A minibinder against an FRG domain-containing protein

The binder covers a surface made of two loop regions and a short, positively charged helical patch on an FRG domain-containing protein from Pseudomonadota. All structures and binding outcomes described here are computed, and none has been measured.

Target sequence: MFDKDISFKSARDLIDFLLDNEVFVPGHLFDVSERLTSGYLFRGQARKDWSLLPSVHRTPMALNKYTPQPPDQKIPEKSGRREYLALHIHAELRAVQLFLESADKIGINTPLDYSSLALQQKFFDDLISGQETELDSGFPAPQFLTSMAMAQHYGVPTRLLDWTESPLIAAYFAAEKASSLASSNREQSDFSIICLNTKLLRKVSSLKYVSAPRASNNFLKAQHGAFTLIKNANQYFLENGTWPSIEDVVKNERAPNTMYTRPPLIRLSLPADEADNLLRLLYRLDVSKLTLMPSFENAAMHLAYKQALWPMEH

Starting binder, 70 residues in three helices: SKKAEYRELLREIDKLEDKVLDGDVTPEDFDKFGKVLAKLYEVAKKLGYPDMVKRVAILDKYLIKLKKNN

A model of the two together, with the target as the first chain:
Amino acid sequence: MFDKDISFKSARDLIDFLLDNEVFVPGHLFDVSERLTSGYLFRGQARKDWSLLPSVHRTPMALNKYTPQPPDQKIPEKSGRREYLALHIHAELRAVQLFLESADKIGINTPLDYSSLALQQKFFDDLISGQETELDSGFPAPQFLTSMAMAQHYGVPTRLLDWTESPLIAAYFAAEKASSLASSNREQSDFSIICLNTKLLRKVSSLKYVSAPRASNNFLKAQHGAFTLIKNANQYFLENGTWPSIEDVVKNERAPNTMYTRPPLIRLSLPADEADNLLRLLYRLDVSKLTLMPSFENAAMHLAYKQALWPMEH
Amino acid sequence: SKKAEYRELLREIDKLEDKVLDGDVTPEDFDKFGKVLAKLYEVAKKLGYPDMVKRVAILDKYLIKLKKNN
Repeated sequence: MFDKDISFKSARDLIDFLLDNEVFVPGHLFDVSERLTSGYLFRGQARKDWSLLPSVHRTPMALNKYTPQPPDQKIPEKSGRREYLALHIHAELRAVQLFLESADKIGINTPLDYSSLALQQKFFDDLISGQETELDSGFPAPQFLTSMAMAQHYGVPTRLLDWTESPLIAAYFAAEKASSLASSNREQSDFSIICLNTKLLRKVSSLKYVSAPRASNNFLKAQHGAFTLIKNANQYFLENGTWPSIEDVVKNERAPNTMYTRPPLIRLSLPADEADNLLRLLYRLDVSKLTLMPSFENAAMHLAYKQALWPMEH
Repeated sequence: SKKAEYRELLREIDKLEDKVLDGDVTPEDFDKFGKVLAKLYEVAKKLGYPDMVKRVAILDKYLIKLKKNN
């Protein structure tokens, strides 16, 4: 599945790898002449075994809290997939639309584009009526991607998958999520950081880089955020009854691993019981909840954050 | 420094690799790629980068096969 897969036993060894390993050459991630091809994108995951699936595709119930008409929990047999796909697409569209309309009602500047919404509504109407349509070019339309990225950033489930240009920020998100799970039997599970070679964004035709404006979004700016989209997900679902993961499209579409000087897809794993040690190291490197999500609310909670990391200090 | 040389070699290889991946590679490009890989191999050995040394050796063998089949 992954072209390089490393299990670490300590948070220190993982940090050392992220800062000074041969594949993460210092400064390579910030080559101003070829930003998208300068290195890797990073994603923290609470579980090592968790697929690189967008949030809308992880569970049949992903959209239940975000639209009044979510898709059915049961994915039907092949003959019912086209109708299910149409309803799923509509639910995805409505979840983003309702989020943006709610923000607009209170005067928050939003990328609400009525022409892109109308285009997506027309695609849904054509699909449900049984008209012949090009599935993957019809949804999501390129004009809708900015709206999806905004929604995804604020926690609305979309087909976008979050990445960061910073390995330390990805480590934070992985460890924070894993630490939240460790109070049960999740201490025996590894968490991971996924490293995606940015060359894949140019060489894997089904995989697309999606950016969102950082200037008006303090969290996205602080987190060095980026997004990916799997462009062929509609046709893939119709054919397979399942949604494609990033590792699926990469495996199926990339050149042989031996053609790459740096591994296309890397998984770095750490035991869940090392999550707090990793967060302590990251705190010393000025990577914390407050620095990544700057707000008065998080400033107010900063002592509690520190006390959770050092519970024996007074 | 050796780390600076390593970075420059890696950037040069990244561009040549794009040509190979796109199928837009000349015999001169194959020869240049092989020479840059040989330099990267030696620099990676001196820097103690065993995974890069291994990958460079594998890629060099692959490029030799690819050149002969073109």

Helix 1 of the binder runs from the target loop carrying E22 and V25 to the target's basic patch of K199, R202 and K203. Helices 1 and 3 both meet the second target loop, around N257 to P263. Each candidate is made from the best design so far, the incumbent, and compared with it.

The first candidate changes Y to R at position 6, in helix 1, where tyrosine rests against target E22 and V25 and hydrogen-bonds to the E22 backbone. Predicted affinity falls. The complex cannot be modelled reliably, but a flexible arginine may be a poor substitute for a ring against this loop.

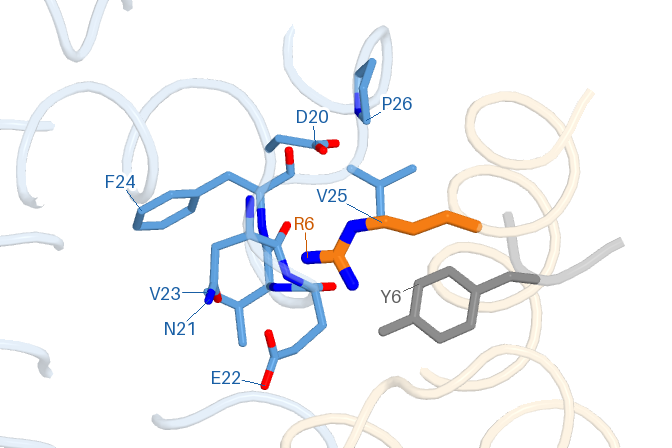
Y to R at position 6, overlaid on the earlier pose near target E22 and V25, with the old side chain gray, the new one orange and target residues blue. Dashes in these pictures mark polar contacts in a single prediction; the text counts only contacts that most of the models share.

Four mutations come together next: R to N at position 7, D to E at 51, M to E at 52 and L to F at 59. Binder R7 touches target V25; in helix 3, D51 pairs with target K4, M52 touches target T261, and L59 touches target M259 and T261. The calculation strongly disfavors the set and yields no dependable pose. A charge replacing methionine beside the loop could be costly, though no mutation is isolated.

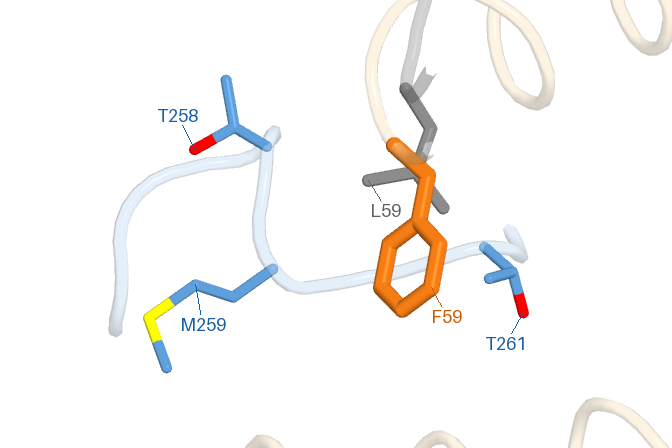
L to F at position 59, with target T258, M259 and T261.

Another candidate combines R to A at position 7, L to D at 10, E to S at 17 and L to G at 59. Binder R7 and L10 lie against target V25, and L59 against target M259 and T261. Binder E17 touches target K199 and Y260 and hydrogen-bonds to T261. This design comes out far behind in the prediction. Its placement is uncertain, plausibly because it gives up packing on both loops at once.

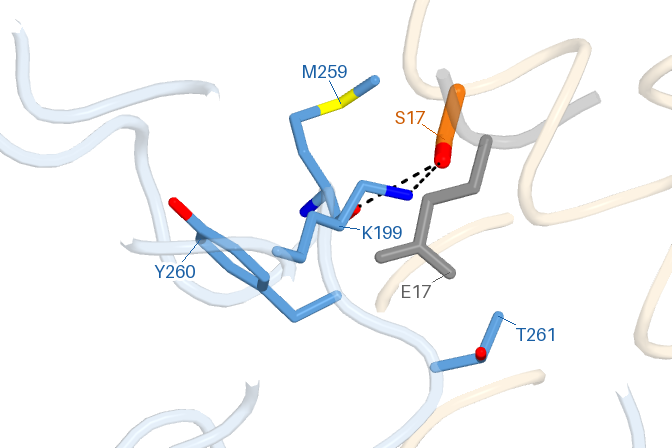
E to S at position 17, with target K199, M259, Y260 and T261.

The next set is R to L at position 11, E to Q at 17, L to E at 21 and L to F at 59. Binder R11 grazes target H28 and D31, E17 and L59 meet the target's T261 loop, and L21 sits among target K199, K203, M259 and Y260. Predicted affinity falls steeply. No trustworthy pose emerges, so losing the nonpolar contact of L21 is only one possible cause.

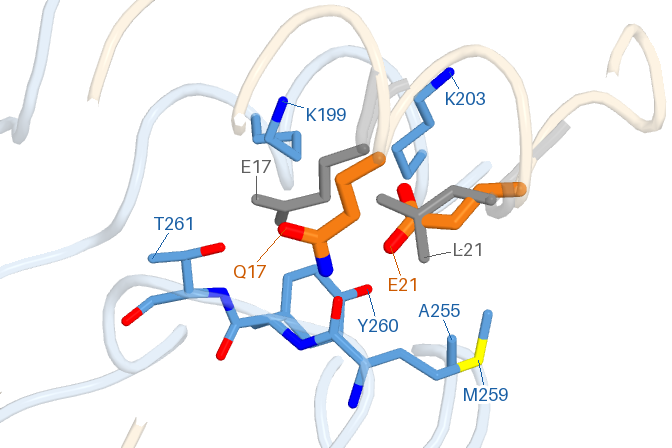
L to E at position 21 and E to Q at 17, overlaid on the earlier pose near target K199, K203, M259 and T261.

I to T at position 13 is paired with P to N at 27. Binder I13 leans on target T261, while P27, in helix 2, has no consistent target contact. The pair comes out ahead in the prediction and becomes the incumbent. T13 only brushes target T261 in this model and N27 makes no lasting contact, so the contacts do not explain the gain.

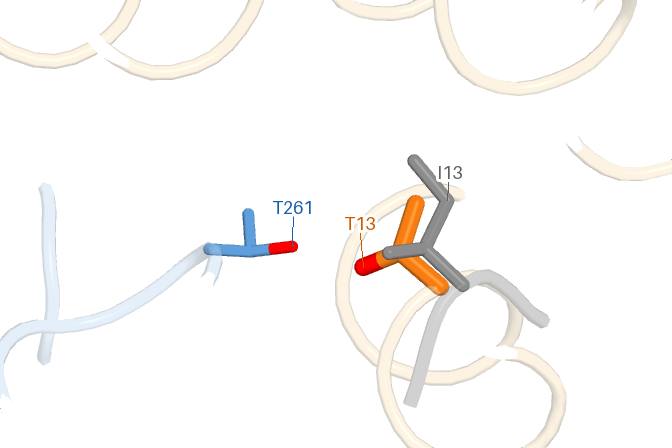
I to T at position 13, with target T261.

The following candidate changes Y to H at position 6, P to E at 50, I to N at 58 and L to I at 63. Binder Y6 touches target E22 and bonds to its backbone, P50 grazes the same residue, I58 rests on target T258, and L63 has no regular partner. The calculation favors the set, and all four are carried forward. H6 keeps the backbone bond, while E50 and N58 make only glancing contact. Binder I63, F33 and E17 now gather around target M259, and E17 gains a salt bridge to target K199 while leaving Y260. Better enclosure of the methionine may account for the gain, but no single mutation can be credited.

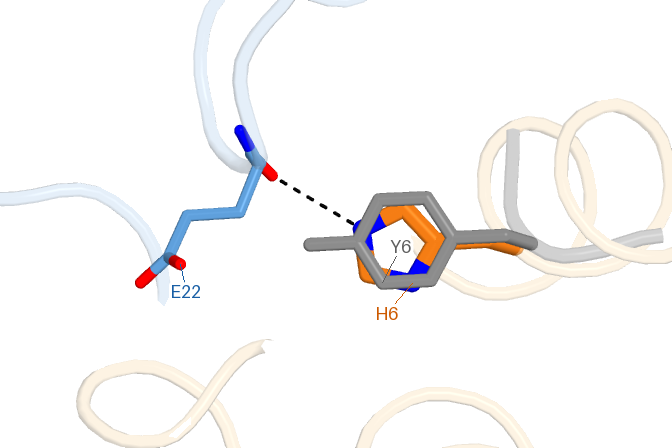
Y to H at position 6, with target E22.

R to K at position 11 comes with E to Y at 17. Here binder R11 has no stable contact, whereas E17 pairs with target K199, touches M259 and hydrogen-bonds to the backbone and side chain of T261. Predicted affinity falls sharply. Y17 reaches target L200 and the M259 backbone, and K11 pairs with target E34, but the binder shifts and loses contacts with target D20, E22 and V25. The likelier cause is the bulky, neutral tyrosine, which cannot reproduce a carboxylate's bonding.

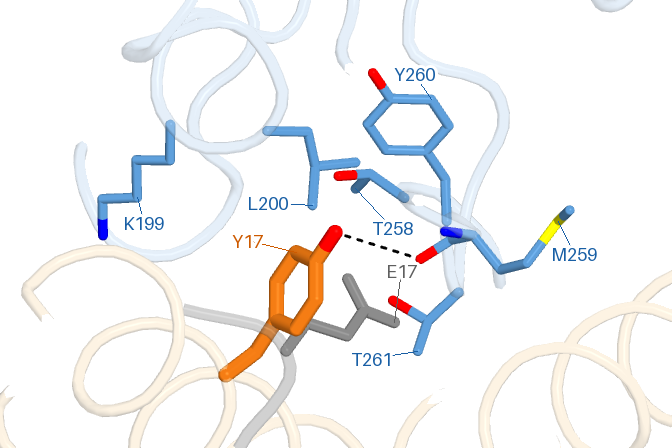
E to Y at position 17, with target K199, L200, M259 and T261.

A single mutation follows, L to Q at position 59, where leucine lies against target M259 and T261. Predicted affinity rises, making this the incumbent. Glutamine retains both contacts and adds hydrogen bonds to the target's M259 backbone and T261 side chain. Binder E17 also regains target Y260, and binder Y62 reaches target T258. The amide probably satisfies polar groups on the loop that leucine could only cover.

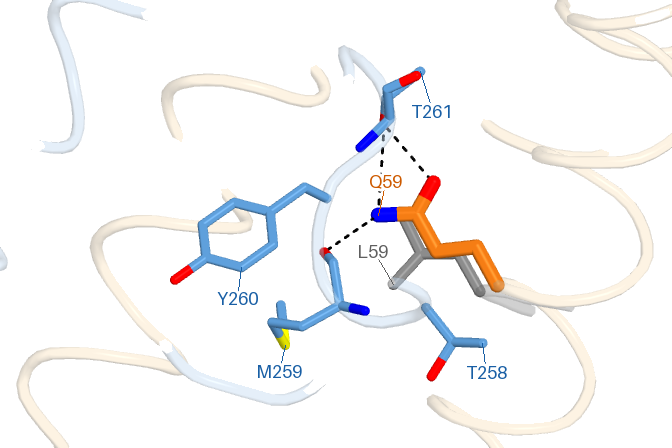
L to Q at position 59, with target T258, M259, Y260 and T261.

Next is R to A at position 55, in helix 3. The arginine hydrogen-bonds to the backbone of target N257, Y260 and T261 and to the N257 side chain, and rests on P263. The candidate is heavily disfavored by the calculation. Alanine merely grazes target T261, and binder H6 and T13 lose their hydrogen bonds, although Q59 gains one to the target T258 backbone. Arginine's reach and multiple donors appear to anchor this loop.

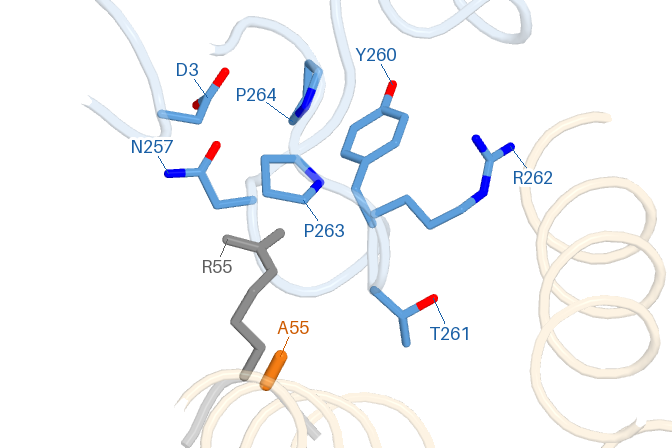
R to A at position 55, with target N257, Y260, T261 and P263.

L to F at position 10 alters a leucine that now touches target V25, T261 and R262, spanning both loops. In the prediction it comes out far behind. Phenylalanine keeps T261 and R262 but loses V25, and binder H6 and R11 lose their bonds to the target backbone at E22 and P26. The larger, rigid ring may push helix 1 away from that loop.

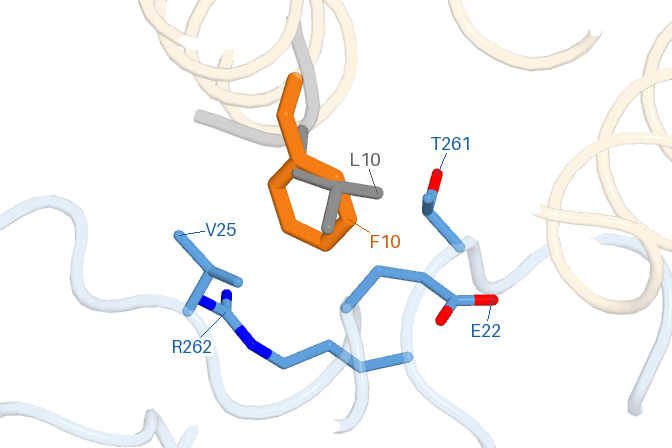
L to F at position 10, with target E22, V25, T261 and R262.

Another combination is T to V at position 13, D to E at 51, Q to L at 59 and I to L at 63. In the incumbent, T13 and Q59 both hydrogen-bond to target T261, D51 pairs with target K4, and I63 touches target M259. There is a large fall in predicted affinity. E51 keeps the salt bridge, but V13 and L59 offer only nonpolar contact, and L63 leaves target M259. Reversing the favored glutamine probably contributes, though the shares cannot be separated.

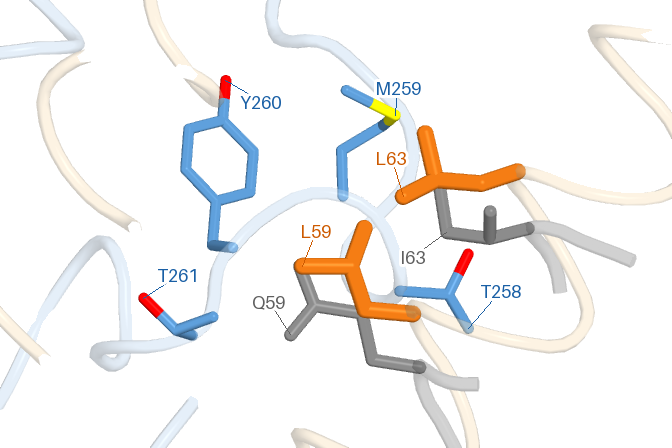
Q to L at position 59 and I to L at 63, with target T258 through T261.

E to D at position 8 shortens a helix 1 side chain that just brushes target H28. Predicted affinity is essentially unchanged, and the incumbent stays. Aspartate makes no persistent contact, suggesting that the original touch contributes little.

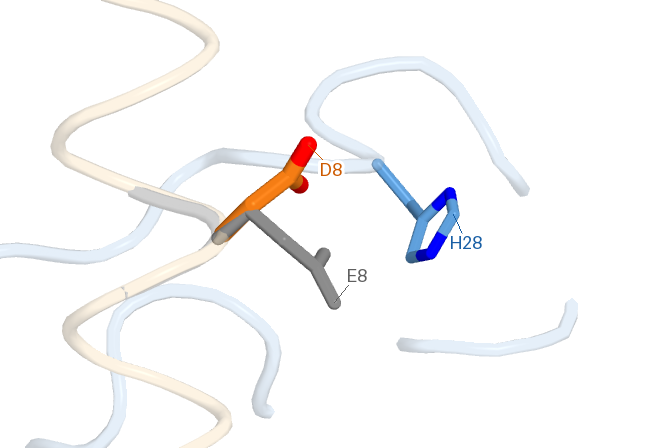
E to D at position 8, with target H28.

The next candidate joins T to V at position 13, D to E at 18, F to T at 33 and M to L at 52. Binder T13 bonds to target T261, and D18 forms salt bridges with target K199, R202 and K203. Binder F33 touches target M259, and M52 touches target E22 and T261. The calculation disfavors it by a wide margin. V13 touches target T261 without bonding, E18 lies against target R202 without salt bridges, T33 loses contact and L52 keeps very little. Binder L21 and D22 gain contacts, but these apparently cannot offset the combined loss of charge pairing and packing.

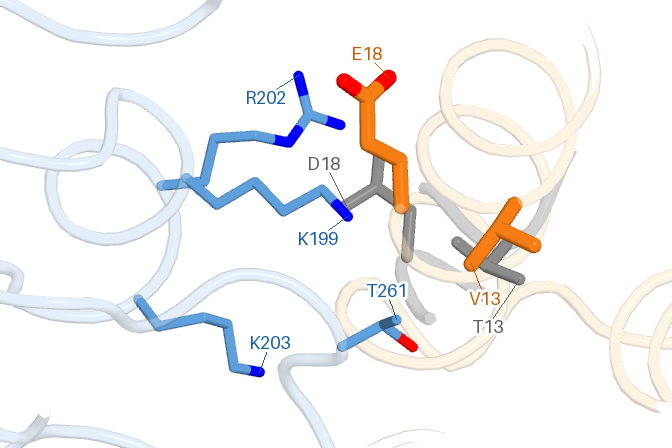
D to E at position 18 and T to V at 13, with target K199, R202, K203 and T261.

R to G at position 11 removes a side chain that now lies against target V25 and H28 and bonds to the P26 backbone. The two designs come out about level in the prediction, so R11 is kept. Glycine has no regular target contact, which suggests that these edge interactions add little net benefit.

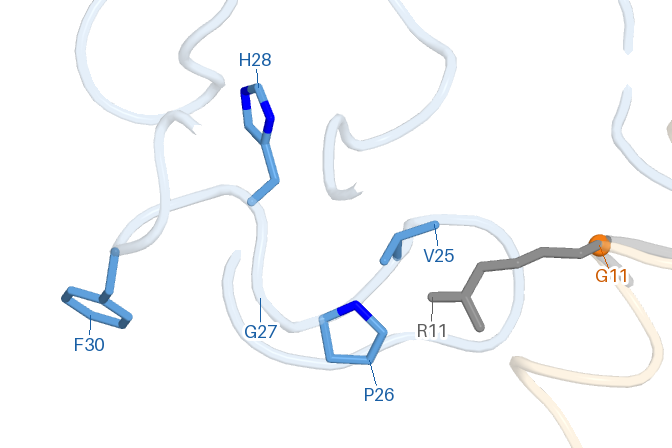
R to G at position 11, with target V25, P26 and H28.

E to L at position 8 puts a nonpolar side chain where glutamate grazes target H28. The calculation shows no clear preference, and the incumbent remains. Leucine finds no lasting partner, consistent with a position outside the main interface.

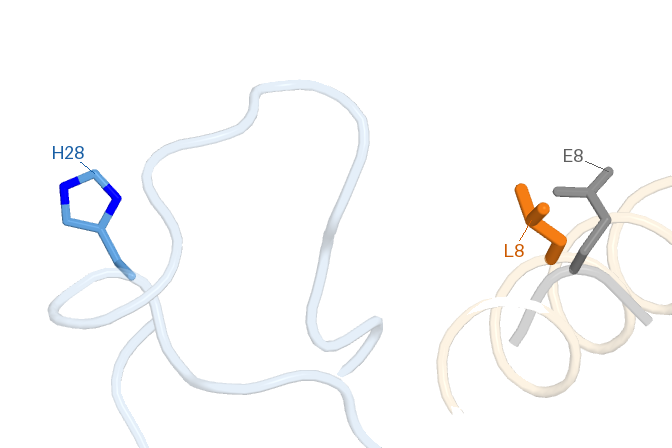
E to L at position 8, with target H28.

The best design overall is the candidate that introduced Q59, and it comes out far ahead of the start in the prediction, with a confidently modelled interface. Its changed residues are H6, T13, N27, E50, N58, Q59 and I63.

Final binder: SKKAEHRELLRETDKLEDKVLDGDVTNEDFDKFGKVLAKLYEVAKKLGYEDMVKRVANQDKYIIKLKKNN

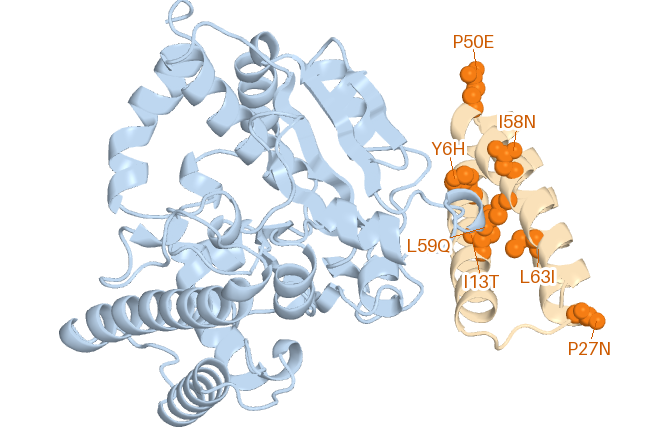
The final complex, with the target pale blue, the binder pale orange and the side chains that differ from the start as orange spheres.

The predictions favor a binder that offers hydrogen bonds to the target loop from N257 to T261 while surrounding its M259 with nonpolar side chains. Single mutations support arginine at binder position 55, glutamine at 59 and, between the two loops, leucine at 10. Evidence from combined mutations is less direct, but points to glutamate at 17 linking target K199 and T261, aspartate at 18 facing the basic patch, and threonine at 13 beside target T261. It also supports binder L21, F33 and I63 around target M259, and M52 between the loops. At binder position 6, a ring that can hydrogen-bond, histidine or tyrosine, appears suitable.

The calculations argue against arginine at binder position 6, phenylalanine at 10 and truncation at 55, and they disfavor every combination tried that replaces E17, D18, L21 or M52. Binder positions 8 and 11 tolerate the single mutations tried with little change in predicted affinity.